A nanobody against a STAS domain-containing protein

Target, STAS domain-containing protein: MEIPTIRMRLLAEAPSRLWMAAGGTLGVTTQRQLRQWLHDHAEDGYRKFFLDLRELRCADGALAGELCALFPRIADARFHLIGAPDRIRDCVIGDERFTLHTAPDTAWWQWAHGS

Starting nanobody, numbered sequentially along the chain: QVQLVESGGGSVQAGGSLRLSCVASGDTFSISAMGWFRQAPGKEREGVAALYKRDGSTYYADSVKGRFTVSLDNAKNTVYLQMNSLKPEDTALYYCAALVFIDYDGGPLAPKTYWGQGTQVTVSA

Here is the predicted structure of the unmutated complex.
Amino acid sequence: MEIPTIRMRLLAEAPSRLWMAAGGTLGVTTQRQLRQWLHDHAEDGYRKFFLDLRELRCADGALAGELCALFPRIADARFHLIGAPDRIRDCVIGDERFTLHTAPDTAWWQWAHGS
Amino acid sequence: QVQLVESGGGSVQAGGSLRLSCVASGDTFSISAMGWFRQAPGKEREGVAALYKRDGSTYYADSVKGRFTVSLDNAKNTVYLQMNSLKPEDTALYYCAALVFIDYDGGPLAPKTYWGQGTQVTVSA
């Protein structure tokens, strides 16, 4: 039996925006690690989050309420999710702070402005 | 490394047309996308149009759809922006941009954007 692990890599940053990749499995502990990472960066002033989630999975034990609480609830924050798992996509449907991408090149257009 | 040089900017009256060109040089084989961005005085830079080499698809800002066309000549490493039915709100410094993804050890790829110096477009009422 393997304990879920998560990998988080900050790949690029610019004033108030960041691009990170997350891979591995979201279970109880790793959901909290990702949530904390996102909240810490929001507290540091980041407001545009480009998240490459193509290598991320949700474990069977992942709780829906915790998955929907991953993202800082800040009105002017914007989240660009690349390849998000279905359970995360389900949490953000209809929330205008989120934009869903299937590939990273389509997210580039929003990333590139201002820099 | 990639270098980008824009040309074709200028002054026109509303309703006019301009064609911008951007020539890429250097490691152009690594370019994944090219596009056009603009910055009006006192405003943040915004995306105008992009072309993705993976599938040739294009993307446009809502404010320019139907008026602007982005295209690529691979043989010349040149991206174009055809701007028709120009409006005073199109006045801006237009930048060419190119996307390269950097591979750091077979892990996730990092985006890097190369920018040109910009070409001015001015549209009079």

All structures and binding effects described here are computed predictions, not measurements.

Candidate 1. Against the target, the Y59R/T113L variant is predicted to perform worse than the baseline, the starting nanobody. In CDR3, Thr113 hydrogen-bonds to target Trp108, while leucine adds contact with target Trp111 and Ala112 but cannot make that bond. In CDR2, Tyr59 grazes target Trp109, and arginine only grazes target Thr106. Binder Tyr52 also loses a hydrogen bond, so the added packing may not repay the polar losses.

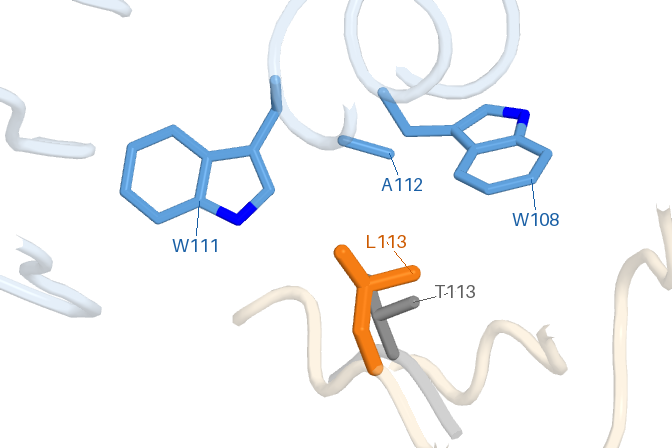
T113L beside target Trp108, Trp111 and Ala112, with the old side chain gray, the new one orange and target residues blue. The close-ups each come from a single predicted structure, whose polar contacts are dashed; some don't hold up in repeat predictions, and the text doesn't count them.

Candidate 2. Incorporating Y52M is expected to boost affinity. This CDR2 tyrosine packs against target Asp105 and Thr106 and hydrogen-bonds to the backbone of the former. Methionine keeps only the Asp105 packing, so the contacts do not explain the gain. Met52 enters the baseline.

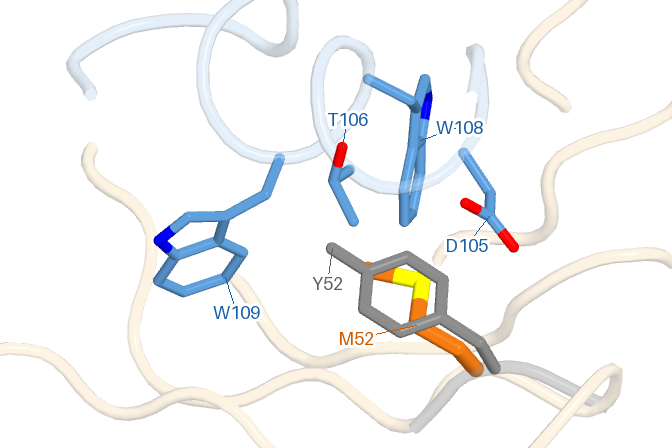
Y52M with target Asp105, Thr106, Trp108 and Trp109.

Candidate 3. The M52F/Y104D variant is modelled to bind the target far worse than the baseline. Phe52 adds target Trp108 to methionine's contact with target Asp105, which binder Leu99 stops touching. CDR3 position 104 has no steady partner as either tyrosine or aspartate. These small shifts leave the large drop unexplained.

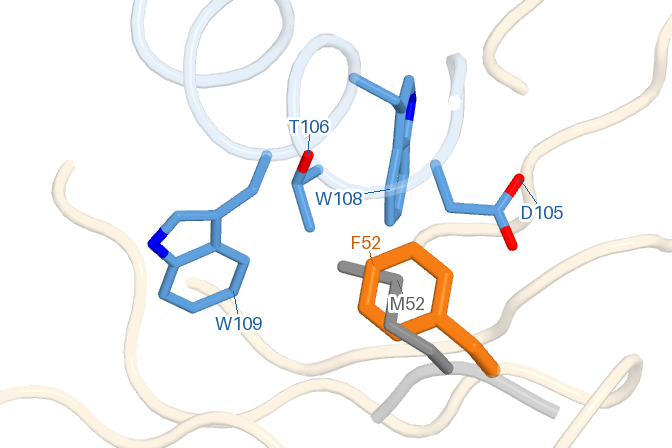
M52F with target Asp105, Thr106, Trp108 and Trp109.

Candidate 4. Computed scoring places M52F/G107L/A110I far below the baseline. Beforehand, Met52 rests on target Asp105, while in CDR3 Gly107 brushes target Arg9 and Ala110 meets target Leu11. With all three enlarged, no reliable binding arrangement emerges, and no single swap can be blamed.

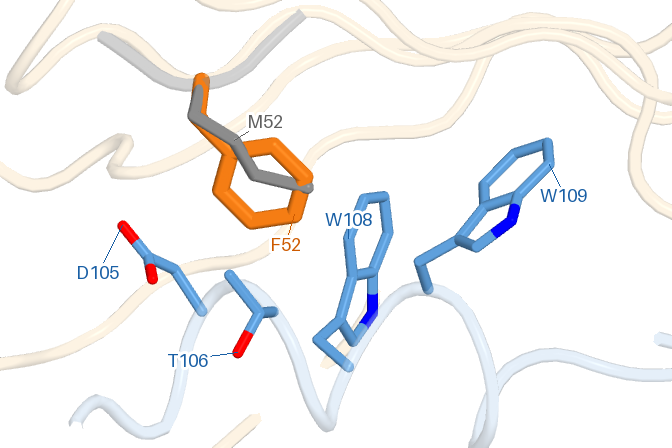
M52F, overlaid on the earlier design's pose, with target Asp105, Thr106, Trp108 and Trp109.

Candidate 5. The L99A/G107L variant is predicted to perform worse than the baseline. Shortening Leu99 in CDR3 keeps contact with target Trp108 but gives up target Asp105. Leu107, like glycine, hardly reaches target Arg9. Binder Asp105 loses its salt bridge to that arginine, and binder Pro108 leaves target Arg9 and Leu11, suggesting a looser hold on this strand.

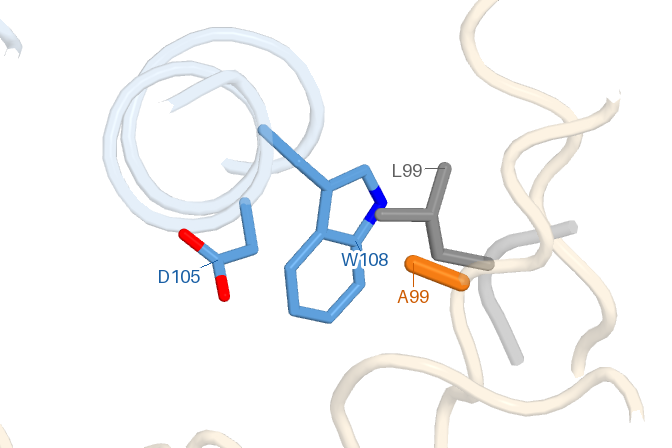
L99A with target Asp105 and Trp108.

Candidate 6. Incorporating S32E/R54D/T113W is expected to reduce affinity sharply. Ser32 in CDR1 has no steady partner, Arg54 in CDR2 forms a salt bridge with target Asp105, and Thr113 hydrogen-bonds to target Trp108. The variant cannot be placed with confidence. Reversing a paired charge and replacing a small hydrogen-bonding group with a bulky ring are both plausible costs.

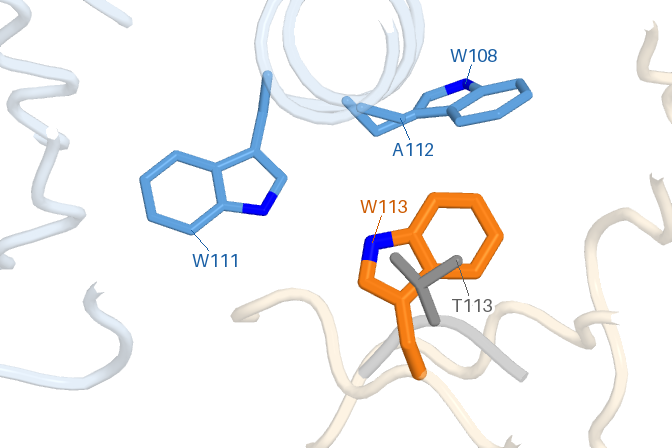
T113W with target Trp108, Trp111 and Ala112.

Candidate 7. The L99A/Y104D/P108G variant is modelled to bind the target better than the baseline. Where Tyr104 had no steady contact, Asp104 touches target Leu11 and forms a salt bridge with target Arg9, taking over from binder Asp105. Gly108 gives up proline's packing on target Arg9, Leu11 and Ala21. Ala99 retains target Trp108, and binder Phe101 gains target Trp19 and Asp105. Since L99A and Y104D each appeared in a weaker candidate, glycine's flexibility may be letting CDR3 resettle, though its effect is not isolated. All three swaps are carried forward.

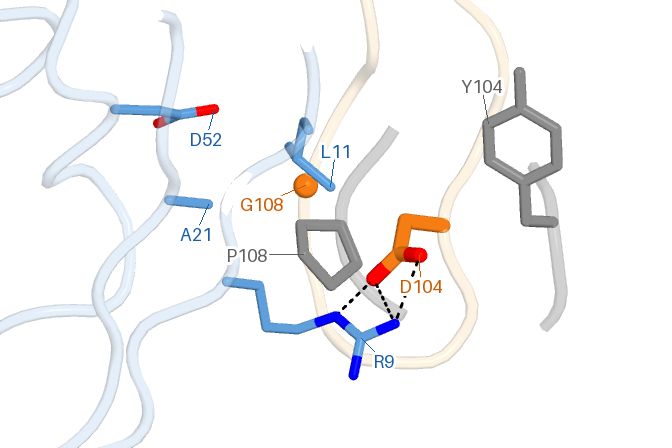
P108G and Y104D with target Arg9, Leu11, Ala21 and Asp52.

Candidate 8. Computed scoring places L109R below the baseline. In CDR3, Leu109 lies loosely against target Leu11, Trp19, Asp52 and Arg54. Arginine brings its positive charge close to target Arg54, so repulsion is the likely cost.

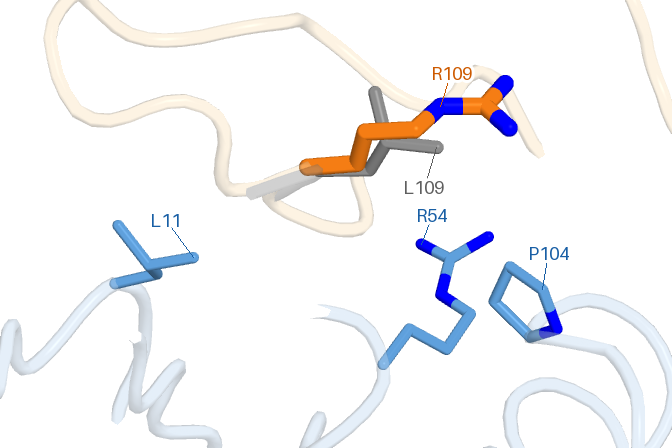
L109R with target Leu11, Arg54 and Pro104.

Candidate 9. Against the target, the M52F/G107L variant is predicted to perform better than the baseline. Phe52 keeps methionine's contacts with target Asp105 and Thr106 and adds target Trp109, a natural partner for an aromatic ring. Gly107 had no steady contact, but Leu107 lies across target Arg7, Arg9, Ala21, Ala22, Gly23 and Glu55, with a backbone hydrogen bond to Arg9. Both swaps fared poorly in earlier combinations, so the remodelled CDR3 may be what now lets leucine settle on the strands. The pair joins the baseline.

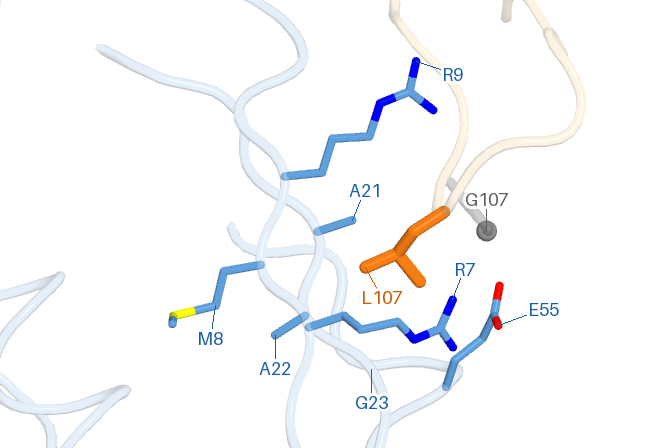
G107L with target Arg7, Met8, Arg9, Ala21, Ala22, Gly23 and Glu55.

Candidate 10. Incorporating A50W/F52K/A110I is expected to reduce affinity greatly. In CDR2, Trp50 extends alanine's contact with target Trp109 to target Asp105 and Thr106. Lys52 forms a salt bridge with target Asp105 but abandons target Thr106 and Trp109, while binder Arg54 loses its own bridge to that aspartate. Ile110 meets target Leu11 as alanine did. The salt bridge seems merely to change hands, at the price of aromatic packing.

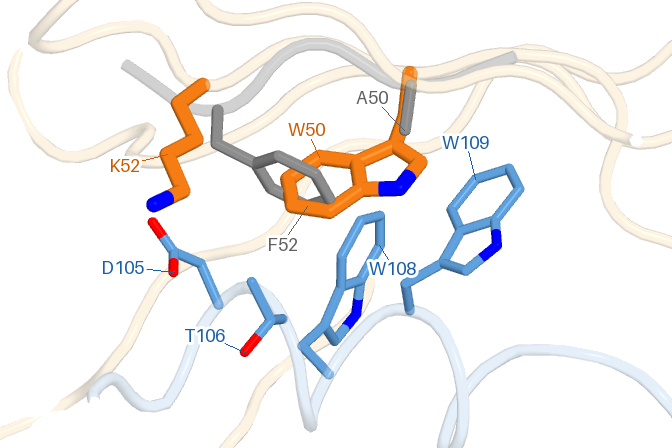
F52K and A50W with target Asp105, Thr106, Trp108 and Trp109.

Candidate 11. The R54K/G108D/A110P variant is modelled to bind the target far worse than the baseline. Binder Arg54 had paired with target Asp105, Gly108 had skimmed a patch including target Asp52 and Glu55, and Ala110 had touched target Leu11. No dependable complex is found afterward. Aspartate may be repelled by those acids, or proline may constrain the loop unfavorably.

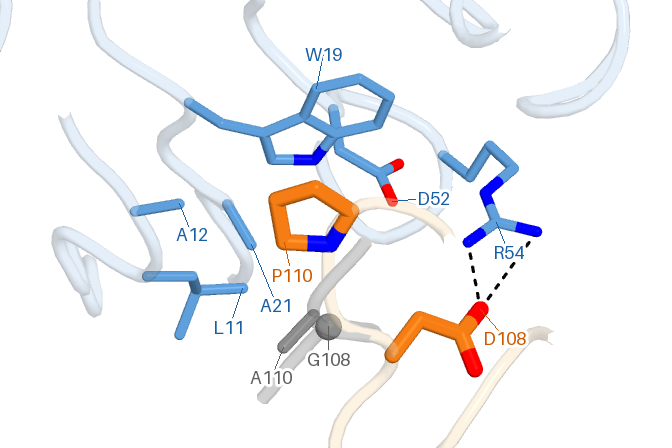
G108D and A110P with target Leu11, Ala12, Trp19, Ala21, Asp52 and Arg54.

Candidate 12. Computed scoring places R54D below the baseline. Binder Arg54 packs against target Ala103 and forms a salt bridge with target Asp105, whereas aspartate scarcely touches either. Binder Ser32 picks up a hydrogen bond to target Asp105, apparently too little compensation. This lone swap supports the value of the charge pair.

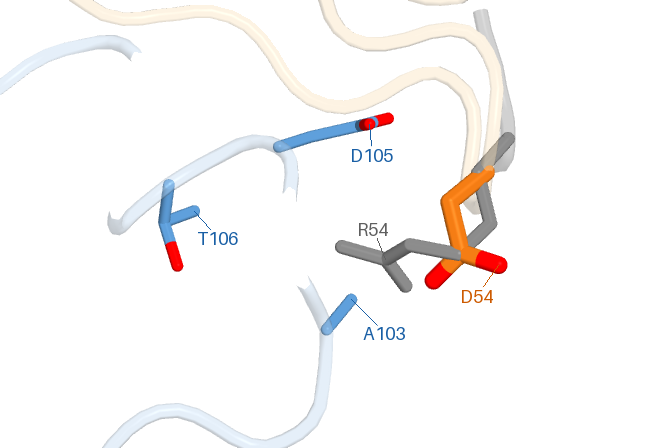
R54D with target Ala103, Asp105 and Thr106.

Candidate 13. The G106A/G108F/P111G variant is predicted to perform far worse than the baseline. Both CDR3 glycines had only glancing contacts, including target Arg9, while Pro111 sat against target Ala12 and Trp19. The variant has no trustworthy docked position. Losing two glycines and a proline could change the loop's shape as well as its packing.

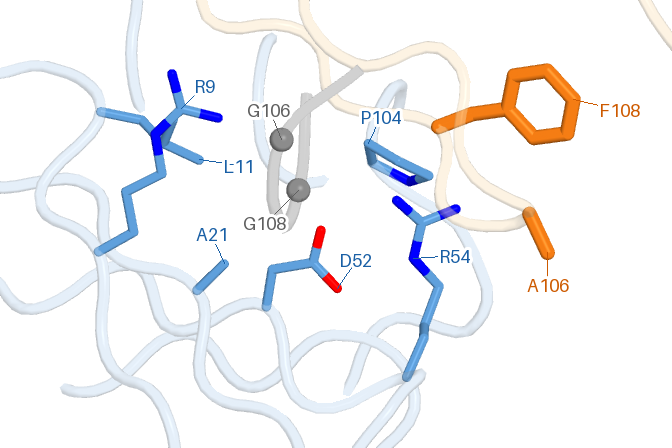
G108F and G106A, overlaid on the earlier design's pose, with target Arg9, Leu11, Ala21, Asp52, Arg54 and Pro104.

Candidate 14. Incorporating A97K is expected to reduce affinity sharply. Ala97, at the base of CDR3, rests against target Trp108. Lysine also reaches target Ala112 but finds no salt-bridge partner, and binder Leu107 loses its backbone hydrogen bond to target Arg9. A long, charged side chain probably fits this nonpolar spot badly.

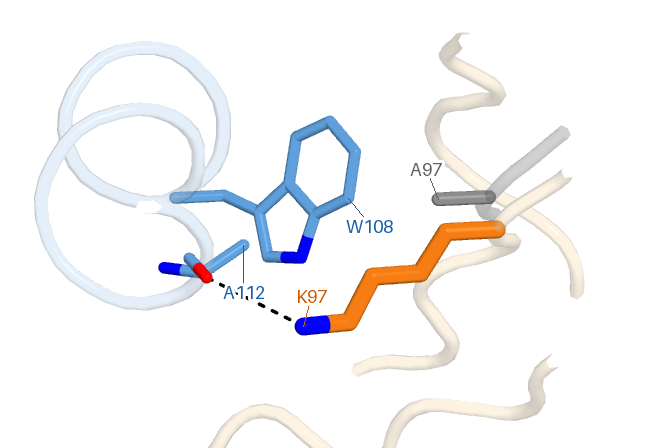
A97K with target Trp108 and Ala112.

Candidate 15. The Y59W/F101L/L107V variant is modelled to bind the target far worse than the baseline. Trp59 meets target Trp109 just as tyrosine did. In CDR3, Leu101 keeps target Pro104 and Asp105 but loses phenylalanine's contacts with target Trp19 and Trp108. Val107 retains only packing on target Arg9 from leucine's broad footprint. The two smaller side chains are the likely cause.

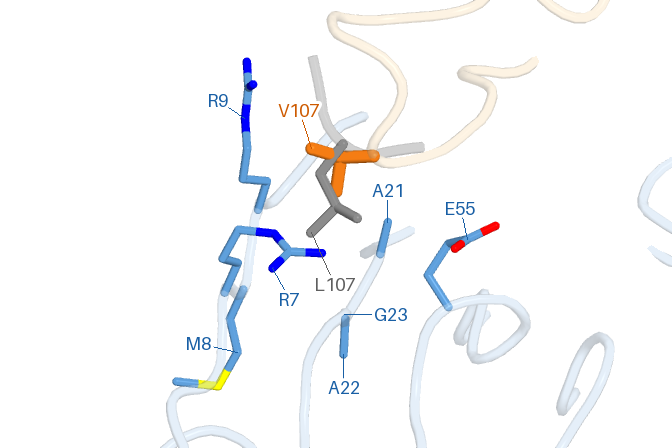
L107V with target Arg7, Met8, Arg9, Ala21, Ala22, Gly23 and Glu55.

Candidate 16. Computed scoring places S32F far below the baseline. Ser32 has no steady contact, whereas phenylalanine presses against target Asp105 and Trp108. Binder Phe52 trades target Trp109 for Trp108, and binder Ala97 loses target Trp108. The added ring seems to crowd neighbors that were already well seated.

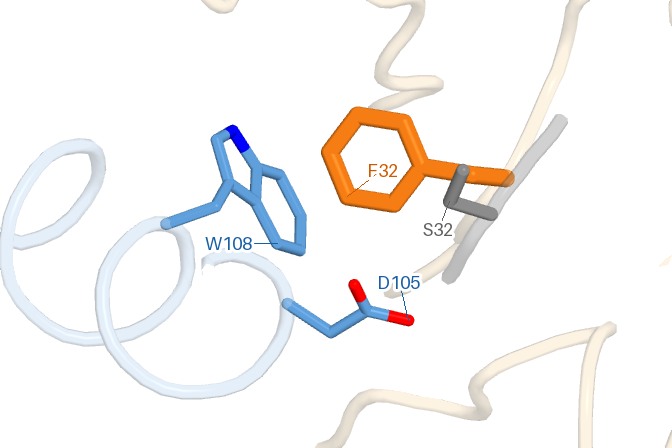
S32F with target Asp105 and Trp108.

Candidate 17. Against the target, the F101L variant is predicted to perform far worse than the baseline. Leucine again holds target Pro104 and Asp105 while losing target Trp19 and Trp108, and binder Leu107 loses its backbone hydrogen bond. New contacts from binder Leu109 and Asp105 do not make up the loss. This swap alone produces a large drop, suggesting that the ring spanning both tryptophans helps hold CDR3 in place.

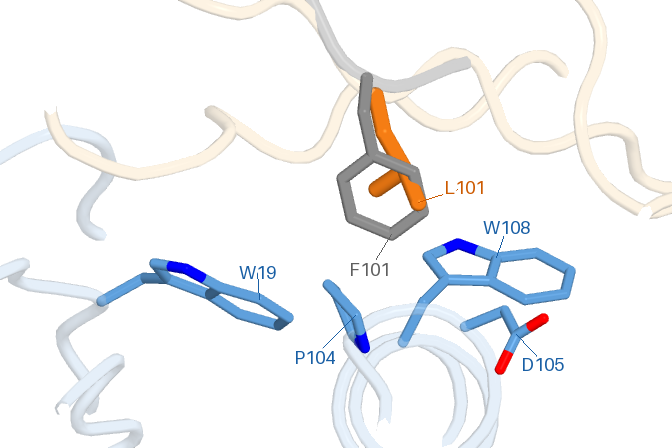
F101L with target Trp19, Pro104, Asp105 and Trp108.

The best design is candidate 9, which differs from the start by Y52F, L99A, Y104D, G107L and P108G. It is predicted to bind far better than the starting nanobody, with a confidently modelled interface.

Final sequence: QVQLVESGGGSVQAGGSLRLSCVASGDTFSISAMGWFRQAPGKEREGVAALFKRDGSTYYADSVKGRFTVSLDNAKNTVYLQMNSLKPEDTALYYCAAAVFIDDDGLGLAPKTYWGQGTQVTVSA

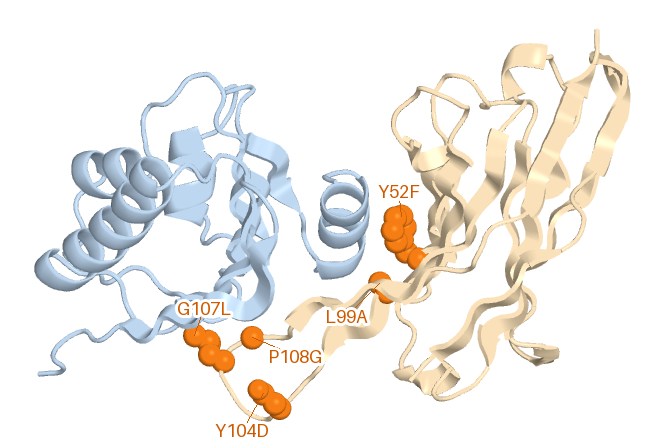
The whole final complex, with the target pale blue, the binder pale orange and side chains that differ from the start as orange spheres.

The predictions favor a binder that holds both the target's helix and its neighboring strands. Around target Trp108, they favor small side chains at binder positions 32 and 97, a hydrogen-bonding Thr113 and, above all, an aromatic Phe101 that also reaches target Trp19. Target Trp109 is covered by binder Ala50, Phe52 and Tyr59, and target Asp105 is best met by the positive charge of binder Arg54.

On the strands, the favored CDR3 pairs Asp104 with target Arg9, lays hydrophobic Leu107 across the patch around target Ala21 and keeps Pro111 against target Trp19. These come with Ala99 and a flexible Gly108, and the swaps appear to depend on one another. The predictions argue against a positive charge at binder position 109 near target Arg54, an acid at binder position 54, lysine at 97, bulk at 32 and shrinking Phe101. Extra contacts are a poor guide when they displace existing ones.